# Side-chain choices in a nanobody against a PadR regulator

The target is a transcription regulator PadR N-terminal domain-containing protein from Alicyclobacillaceae, and the binder is a 122-residue nanobody (VHH).

Target sequence: MAKERSVPGKQNRHLPAFLLLFLTEQDAHGGALWNQISAIMPDHWEIDSGAVYRVLRDLEERGCVTSYWNTDDAGPAKRLYHLTETGQRELHLWYEDIKIRKRNLELFIQKYDSYYP

Starting nanobody: QVQLVESGGGLVQPGGSLRLSCAASGRGSSDLSRSWKAWFRQAPGQGLEAVATIYASDSFTYYADSVKGRFTISRDNSKNTLYLQMNSLRAEDTAVYYCAALPAKNPENQYWGQGTLVTVSS

Computed backbone of the complex, before any changes:
């Protein structure tokens, strides 16, 4: 893929939405969440692991997740994050907003393609 | 190798105070900026309980409900040392206290101290 300079704007806009989404299935530590995000990103897009932890911190401060240490397993101690009811409500708001953005982006591409067949 | 050494434990009467210290040393000890620093404790016959946690790159902290308002975790990066100030101690705080450095991304690279005993008794 040809490398180009990025457009203005934040690359991590939807990171909170994806973290809440991934926590819907099960409690997870930040490293596992970072791996899940990395697995869905294009090869040339990177998410700083520090950004993941800063967003998780913000989500916890706003009551959207809680966290706790899991030391019950034989493996290493893990700081697990848990999605709260407040977080589920925020996730739904993200879902509705993302649906609108998806439609608008599809219309943009359709219009562009009509000019450049 | 990162090494963690706790100190400051001992015998104290109920209502008393102690300050635990955890000195980090060894190769790579200054490079734990993306880790949780934490105090855990284990009372006789009980499982391991997380007491207080601080994230190394900022001041965000977590406390067990049983110690909120009585214990304060802090750190001194210039001395590479983690502290636990324990006030208004109760008999149920009796335990071996462990210091840990727990990488946030890769839990497999954890470091633990040997523990320091705190006994709260009349």
């Amino acid at each position: 893929m040809a490398k180009e300079r990025s457009v203005p704007g934040k690359q991590n806009r939807h990171l909170p939405a994806f973290l809440l989404l991934f926590l819907t299935e099960q409690d997870a530590h930040g490293g596992a969440l970072w791996n899940q995000i990395s697995a869905i990103m294009p090869d040339h897009w990177e998410i700083d692991s520090g950004a993941v932890y800063r967003v998780l911190r913000d989500l916890e401060e706003r009551g959207c997740v809680t966290s706790y240490w899991n030391t019950d397993d034989a493996g290493p101690a893990k700081r697990l994050y848990h999605l709260t009811e407040t977080g589920q409500r925020e996730l739904h708001l993200w879902y509705e907003d993302i649906k609108i953005r998806k439609r608008n982006l599809e219309l943009f591409i359709q219009k562009y393609d009509s000019y450049y067949p | 190798q990162v090494q963690l050494v706790e100190s400051g434990g001992g015998l104290v009467q109920p209502g008393g105070s102690l300050r635990l210290s955890c000195a980090a040393s060894g190769r790579g000890s200054s490079d734990l900026s993306r880790s949780w620093k934490a105090w855990f404790r284990q009372a006789p016959g009980q499982g391991l309980e997380a007491v207080a946690t601080i994230y190394a790159s900022d001041s965000f902290t977590y406390y067990a409900d049983s110690v909120k308002g009585r214990f304060t975790i802090s750190r001194d990066n210039s001395k590479n040392t983690l502290y636990l100030q324990m006030n208004s101690l109760r008999a149920e705080d009796t335990a071996v206290y462990y210091c840990a450095a727990l990488p946030a991304k890769n839990p497999e690279n954890q470091y633990w101290g040997q523990g320091t005993l705190v006994t709260v008794s009349s």

Residues are numbered sequentially along each chain, not by an antibody scheme. The site spans the target's helices (including G31, W34, S49, R57 and E60), strands (W69, K78 and R79) and loops (H29, D48, P76 and A77). Target W69 is surrounded by residues from the nanobody's framework and all three of its binding loops, CDR1 to CDR3.

Every structure and outcome here comes from computation rather than measurement. Each variant is made from, and compared with, the best design so far, called the parent.

## 1. Q to E at position 110

With this CDR3 swap, the complex is predicted to be less tight than the parent's. Binder Q110 rests against target P76 and hydrogen-bonds to the backbone of A77, whereas the variant cannot be placed reliably. Glutamate keeps the shape but trades a hydrogen-bond donor for a negative charge, which may break that bond.

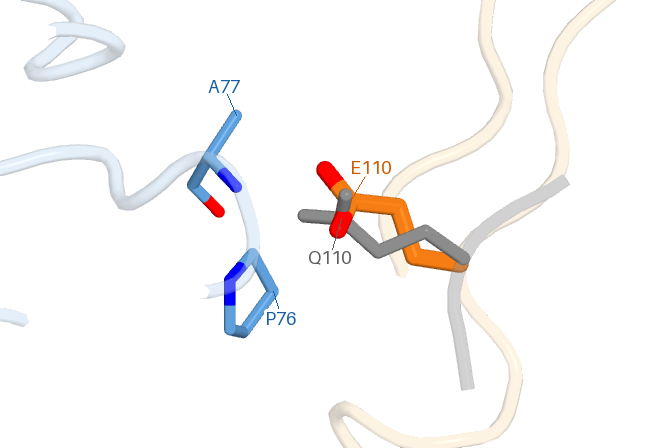
Q to E at position 110, laid onto the parent's pose, with the old side chain gray, the new one orange and target P76 and A77 blue. The close-ups each come from a single predicted structure, whose polar contacts are dashed; the text goes by what most predictions agree on, which may be fewer bonds.

## 2. P to S at position 107

Predicted affinity declines with this CDR3 swap. Binder P107 nestles among target H29, P76 and K78; with serine, no dependable pose emerges. Proline's ring probably supplies both a compact packing surface and stiffness in the loop.

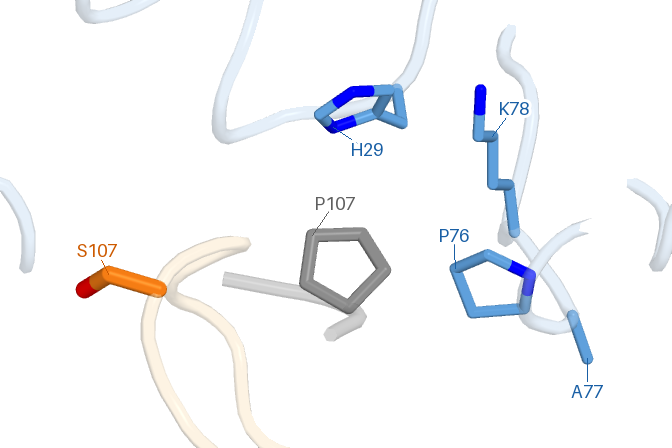
P to S at position 107, overlaid on the parent near target H29, P76 and K78.

## 3. F to S at position 60

Should this CDR2 swap be adopted, the target is expected to be held more weakly. Binder F60 lies against target R57 and E61, and the variant's placement is uncertain. An aromatic ring can cover the carbon stems of charged residues, which serine is probably too small to do.

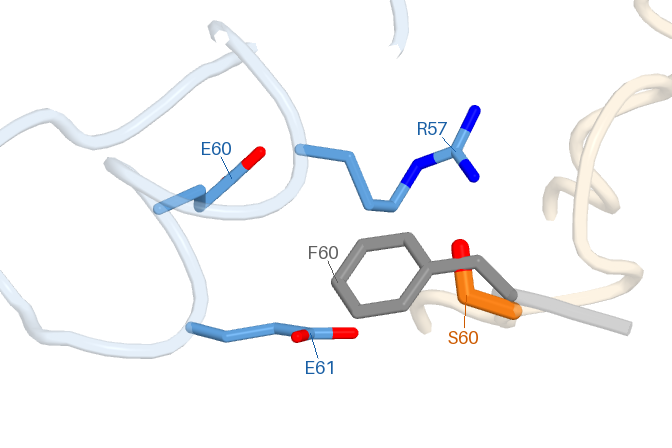
F to S at position 60, overlaid on the parent near target R57, E60 and E61.

## 4. Y to Q at position 55 and Q to V at position 110

As a result of these swaps, predicted affinity is lost. Binder Y55, in CDR2, only grazes target Y53, while valine at 110 cannot reproduce glutamine's hydrogen bond to target A77. The variant has no trustworthy pose, and either swap could be responsible.

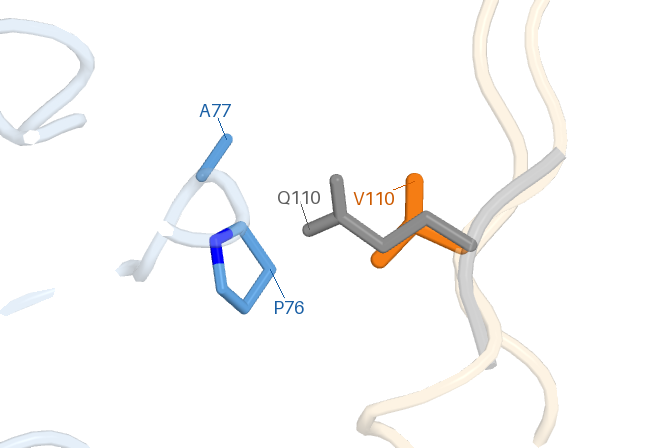
Q to V at position 110, overlaid on the parent near target P76 and A77.

## 5. L to V at position 102

Our model suggests that this CDR3 swap hinders recognition, so the starting design remains the parent. Binder L102 leans on target W69. The variant's geometry is unresolved, but valine, one carbon smaller, may fall short of the ring.

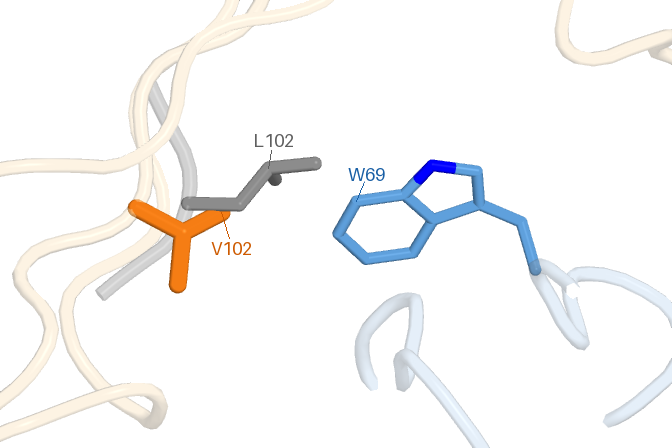
L to V at position 102, overlaid on the parent beside target W69.

## 6. K to L at position 105

This CDR3 variant is predicted to bind more tightly, and it becomes the parent. Binder K105 touches target W34, whereas leucine settles against target G30 and S49. Elsewhere, binder F60 gains contact with target E60, and binder E108 loses its packing against target P76. The patch around position 105 may prefer a shorter side chain without positive charge.

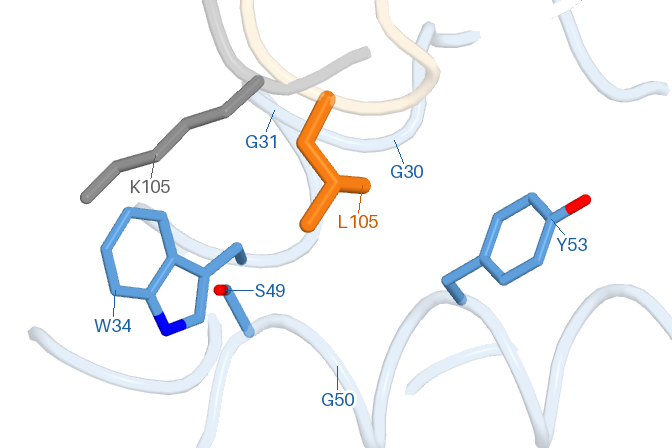
K to L at position 105, among target G30, G31, W34 and S49.

## 7. Q to D at position 110

Predicted affinity declines steeply with this swap. The parent's Q110 touches target P76 and A77 and bonds to the latter's backbone; the variant finds no convincing pose. Aspartate, like glutamate, lacks a donor, and its shorter reach may compound the problem.

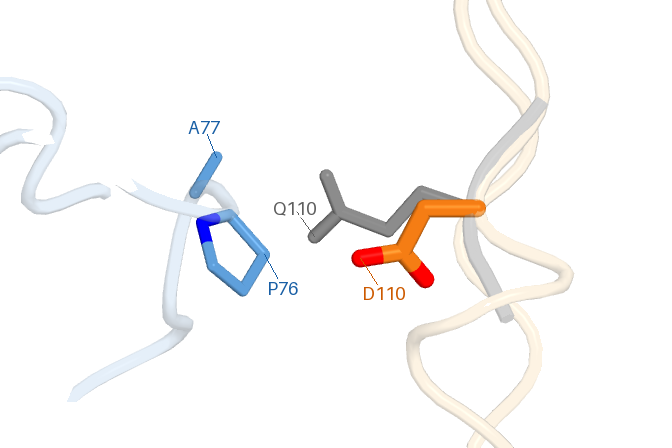
Q to D at position 110, overlaid on the parent near target P76 and A77.

## 8. W to Y at position 36

Should this CDR1 swap be adopted, the target is expected to be held about equally tightly. Tyrosine preserves binder W36's packing against target W69 and R79 and adds a hydrogen bond to target Y81. Binder L105 also gains a backbone hydrogen bond to target G31 and contact with Y53. Extra contacts need not mean improvement: either aromatic ring appears sufficient, and the parent keeps W36.

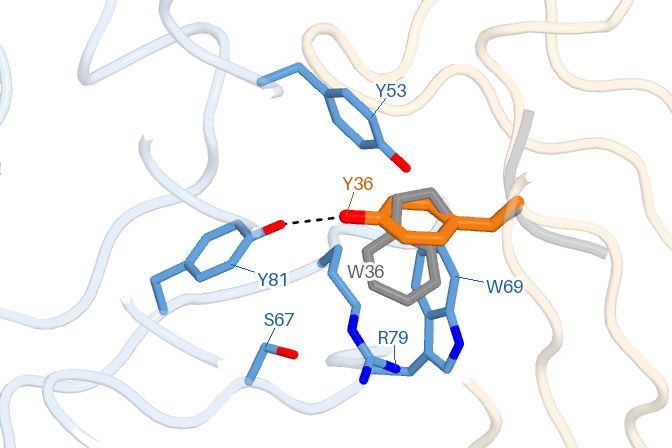
W to Y at position 36, beside target W69, R79 and Y81.

## 9. L to I at position 102

This swap brings a large gain in predicted affinity and is carried forward. Both isomers contact target W69. Binder A38 now meets that ring too, and binder R34 hydrogen-bonds to target S49. Meanwhile, binder Y62, P107 and Q110 give up a hydrogen bond to target S67, packing against P76 and packing against A77, respectively.

Isoleucine branches next to the backbone, as valine does, but retains leucine's bulk. That combination may fit target W69 better, though the contacts alone do not explain so large a gain.

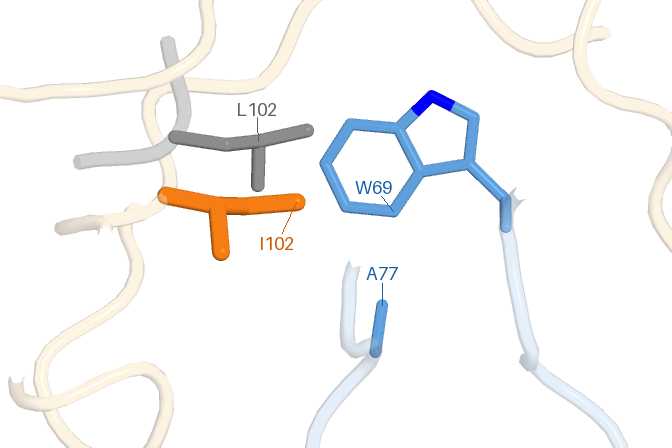
L to I at position 102, beside target W69 and A77.

## 10. L to H at position 105 and Q to I at position 110

Our model suggests that this pair greatly hinders recognition. In this parent, binder L105 contacts target G31, W34 and S49, and binder Q110 bonds to target A77. The variant cannot be positioned with confidence. Isoleucine lacks the bonding amide, but histidine's ring may also contribute.

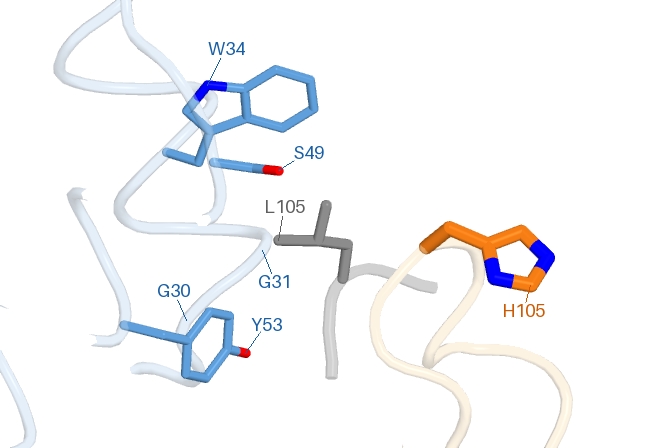
L to H at position 105, overlaid on the parent near target G31, W34 and S49.

## 11. R to K at position 34 and L to D at position 105

The complex with this variant is predicted to be tighter, and both swaps enter the parent. In CDR1, lysine retains arginine's salt bridge to target D48 and hydrogen bond to S49. Binder D105 still lies against target W34 and adds its own hydrogen bond to S49, which leucine's side chain cannot make. Binder P107 also regains target P76. The new bond is a plausible cause, although this comparison cannot separate the swaps.

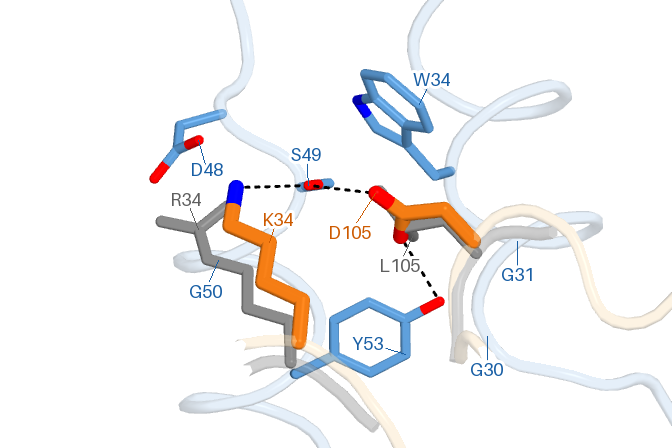
R to K at position 34 and L to D at position 105, near target W34, D48 and S49.

## 12. D to L at position 105 and Q to M at position 110

Predicted affinity falls far below the parent's with this pair. Nonpolar side chains replace two hydrogen-bonding ones, binder D105 (to target S49) and Q110 (to target A77), and no reliable pose results. Earlier parents tolerate L105, which casts suspicion on methionine without isolating it.

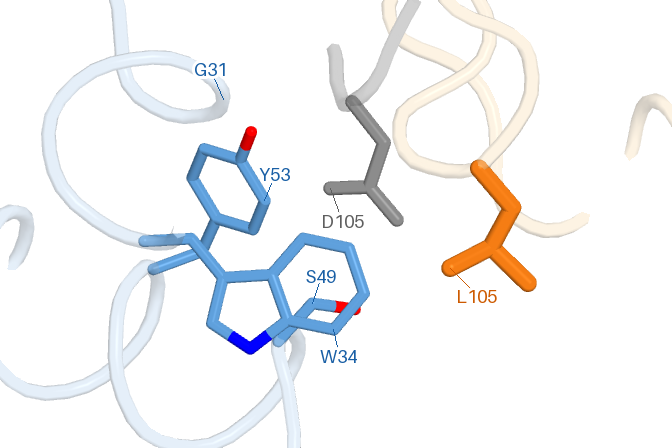
D to L at position 105, overlaid on the parent near target W34 and S49.

## 13. K to R at position 34

Should arginine be restored, the target is expected to be held about as tightly, so K34 stays. Either positive side chain pairs with target D48 and hydrogen-bonds to S49. Because this undoes half of variant 11 with little effect, it points to binder D105 as the source of that gain.

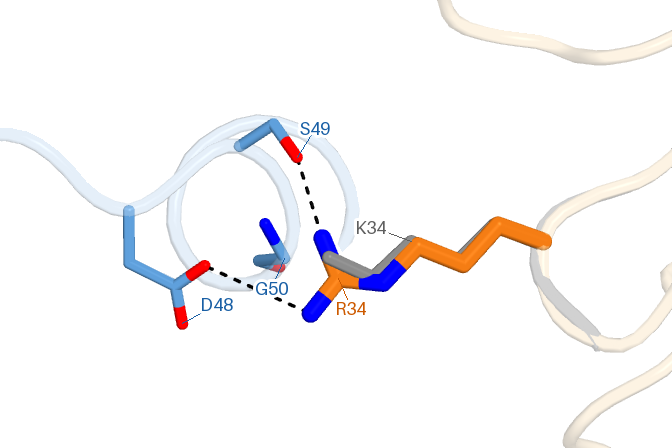
K to R at position 34, beside target D48, S49 and G50.

## 14. K to R at position 34 and A to L at position 104

These swaps together cost predicted affinity. In CDR3, binder L104 keeps alanine's backbone hydrogen bond to target G31 and adds packing against G30 and Y53. However, binder R34 now lacks the salt bridge to target D48 and only brushes S49, and binder E108 replaces P107 against target P76. Since arginine alone is neutral, the bulkier leucine probably nudges nearby contacts out of place.

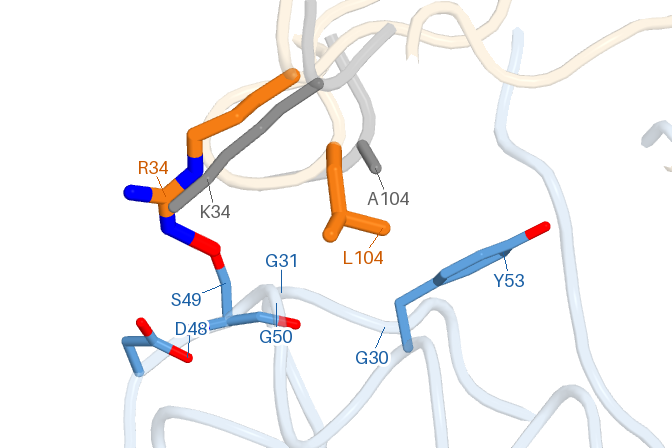
K to R at position 34 and A to L at position 104, near target G31, D48, S49 and Y53.

## 15. W to T at position 36

Our model suggests that this swap severely hinders recognition. Binder W36 spans target W69 and R79, and with threonine the binding geometry is uncertain. Given that tyrosine is tolerated, a broad aromatic face seems to be what matters.

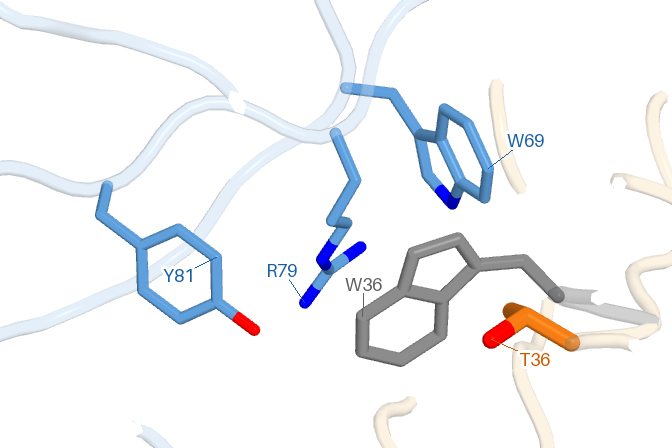
W to T at position 36, overlaid on the parent near target W69, R79 and Y81.

## 16. W to E at position 36 and I to M at position 102

This variant is predicted to bind far less tightly than the parent. Both original side chains press against target W69, and their replacements yield no credible pose. Glutamate puts a charge in place of a ring, while methionine is more flexible than isoleucine; their separate effects are unknown.

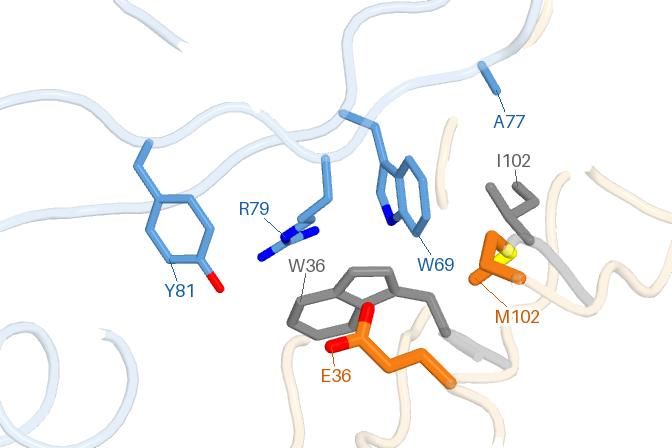
W to E at position 36 and I to M at position 102, overlaid on the parent near target W69 and R79.

## 17. Y to M at position 62

Predicted affinity declines with this CDR2 swap. Binder Y62 hydrogen-bonds to target R57 and E60 while lying against E60 and R79. Methionine keeps only the R79 contact. Binder F60 picks up packing against target E60, but that apparently cannot make up for tyrosine's ring and hydroxyl.

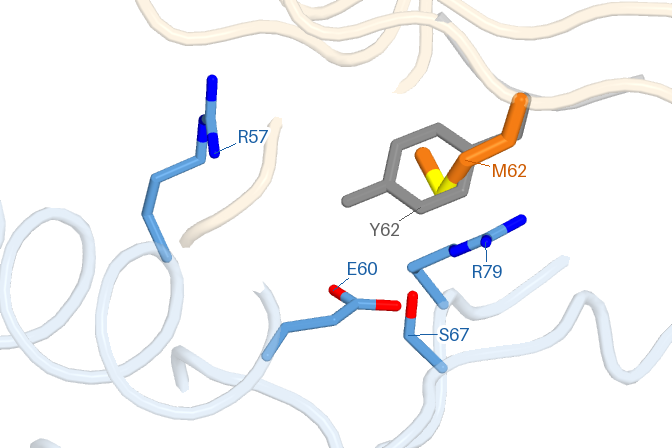
Y to M at position 62, beside target R57, E60 and R79.

## 18. P to A at position 107 and E to K at position 108

Should these CDR3 swaps be adopted, the target is expected to be held much more weakly. Where binder P107 fits against target H29, P76 and K78, alanine merely skims P76, A77 and K78. Binder E108 hardly reaches target P76, and lysine makes no lasting contact. Binder A104 also loses its backbone bond to target G31, suggesting a loop disturbance that either swap could cause.

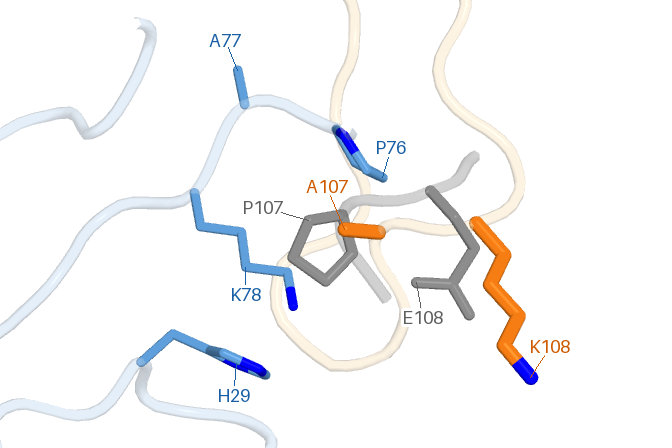
P to A at position 107 and E to K at position 108, near target H29, P76 and K78.

## 19. P to F at position 107

As a result of this swap, much predicted affinity is lost. Phenylalanine keeps proline's contact with target H29 but loses P76 and K78. With both smaller and larger replacements faring worse, proline's particular shape and backbone constraint probably matter more than size.

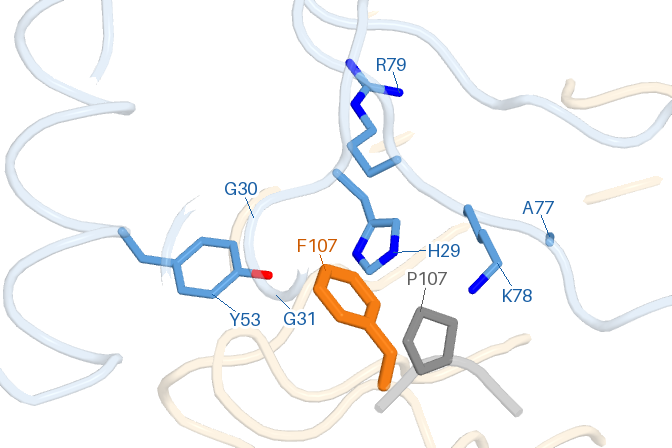
P to F at position 107, near target H29, A77 and K78.

## The best design

Variant 11 is the best overall, ranking far above the start, with a moderately confident predicted interface. Its net changes are R to K at position 34, L to I at position 102 and K to D at position 105.

Final nanobody: QVQLVESGGGLVQPGGSLRLSCAASGRGSSDLSKSWKAWFRQAPGQGLEAVATIYASDSFTYYADSVKGRFTISRDNSKNTLYLQMNSLRAEDTAVYYCAAIPADNPENQYWGQGTLVTVSS

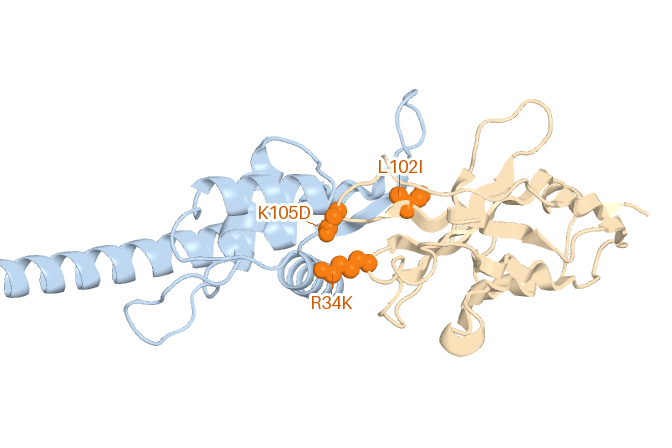
The final complex, with the target pale blue, the binder pale orange and side chains that differ from the start as orange spheres.

## What this target wants from a binder

The predictions favor close packing around target W69: an aromatic W or Y at binder position 36, and isoleucine ahead of leucine or valine at 102. Binder A38, F40, A50 and T53 complete this cluster, though no variant tests them.

Around that core, they favor well-placed polar groups on the binder: Q110 for the backbone of target A77, Y62 for target R57 and E60, D105 for target S49, and K or R at 34 for target D48. They also favor keeping binder F60 against target R57, and binder P107 against target H29, P76 and K78.

The swaps to avoid, by these predictions, shrink the binder's aromatics at 36 or 60 to small polar residues, or replace its Y62, P107 or Q110. Acidic residues at 110 are unfavorable on their own, whereas nonpolar ones appear only in unfavorable pairs. Bulk at 104 is probably best avoided too, since a new contact can come at the expense of existing ones.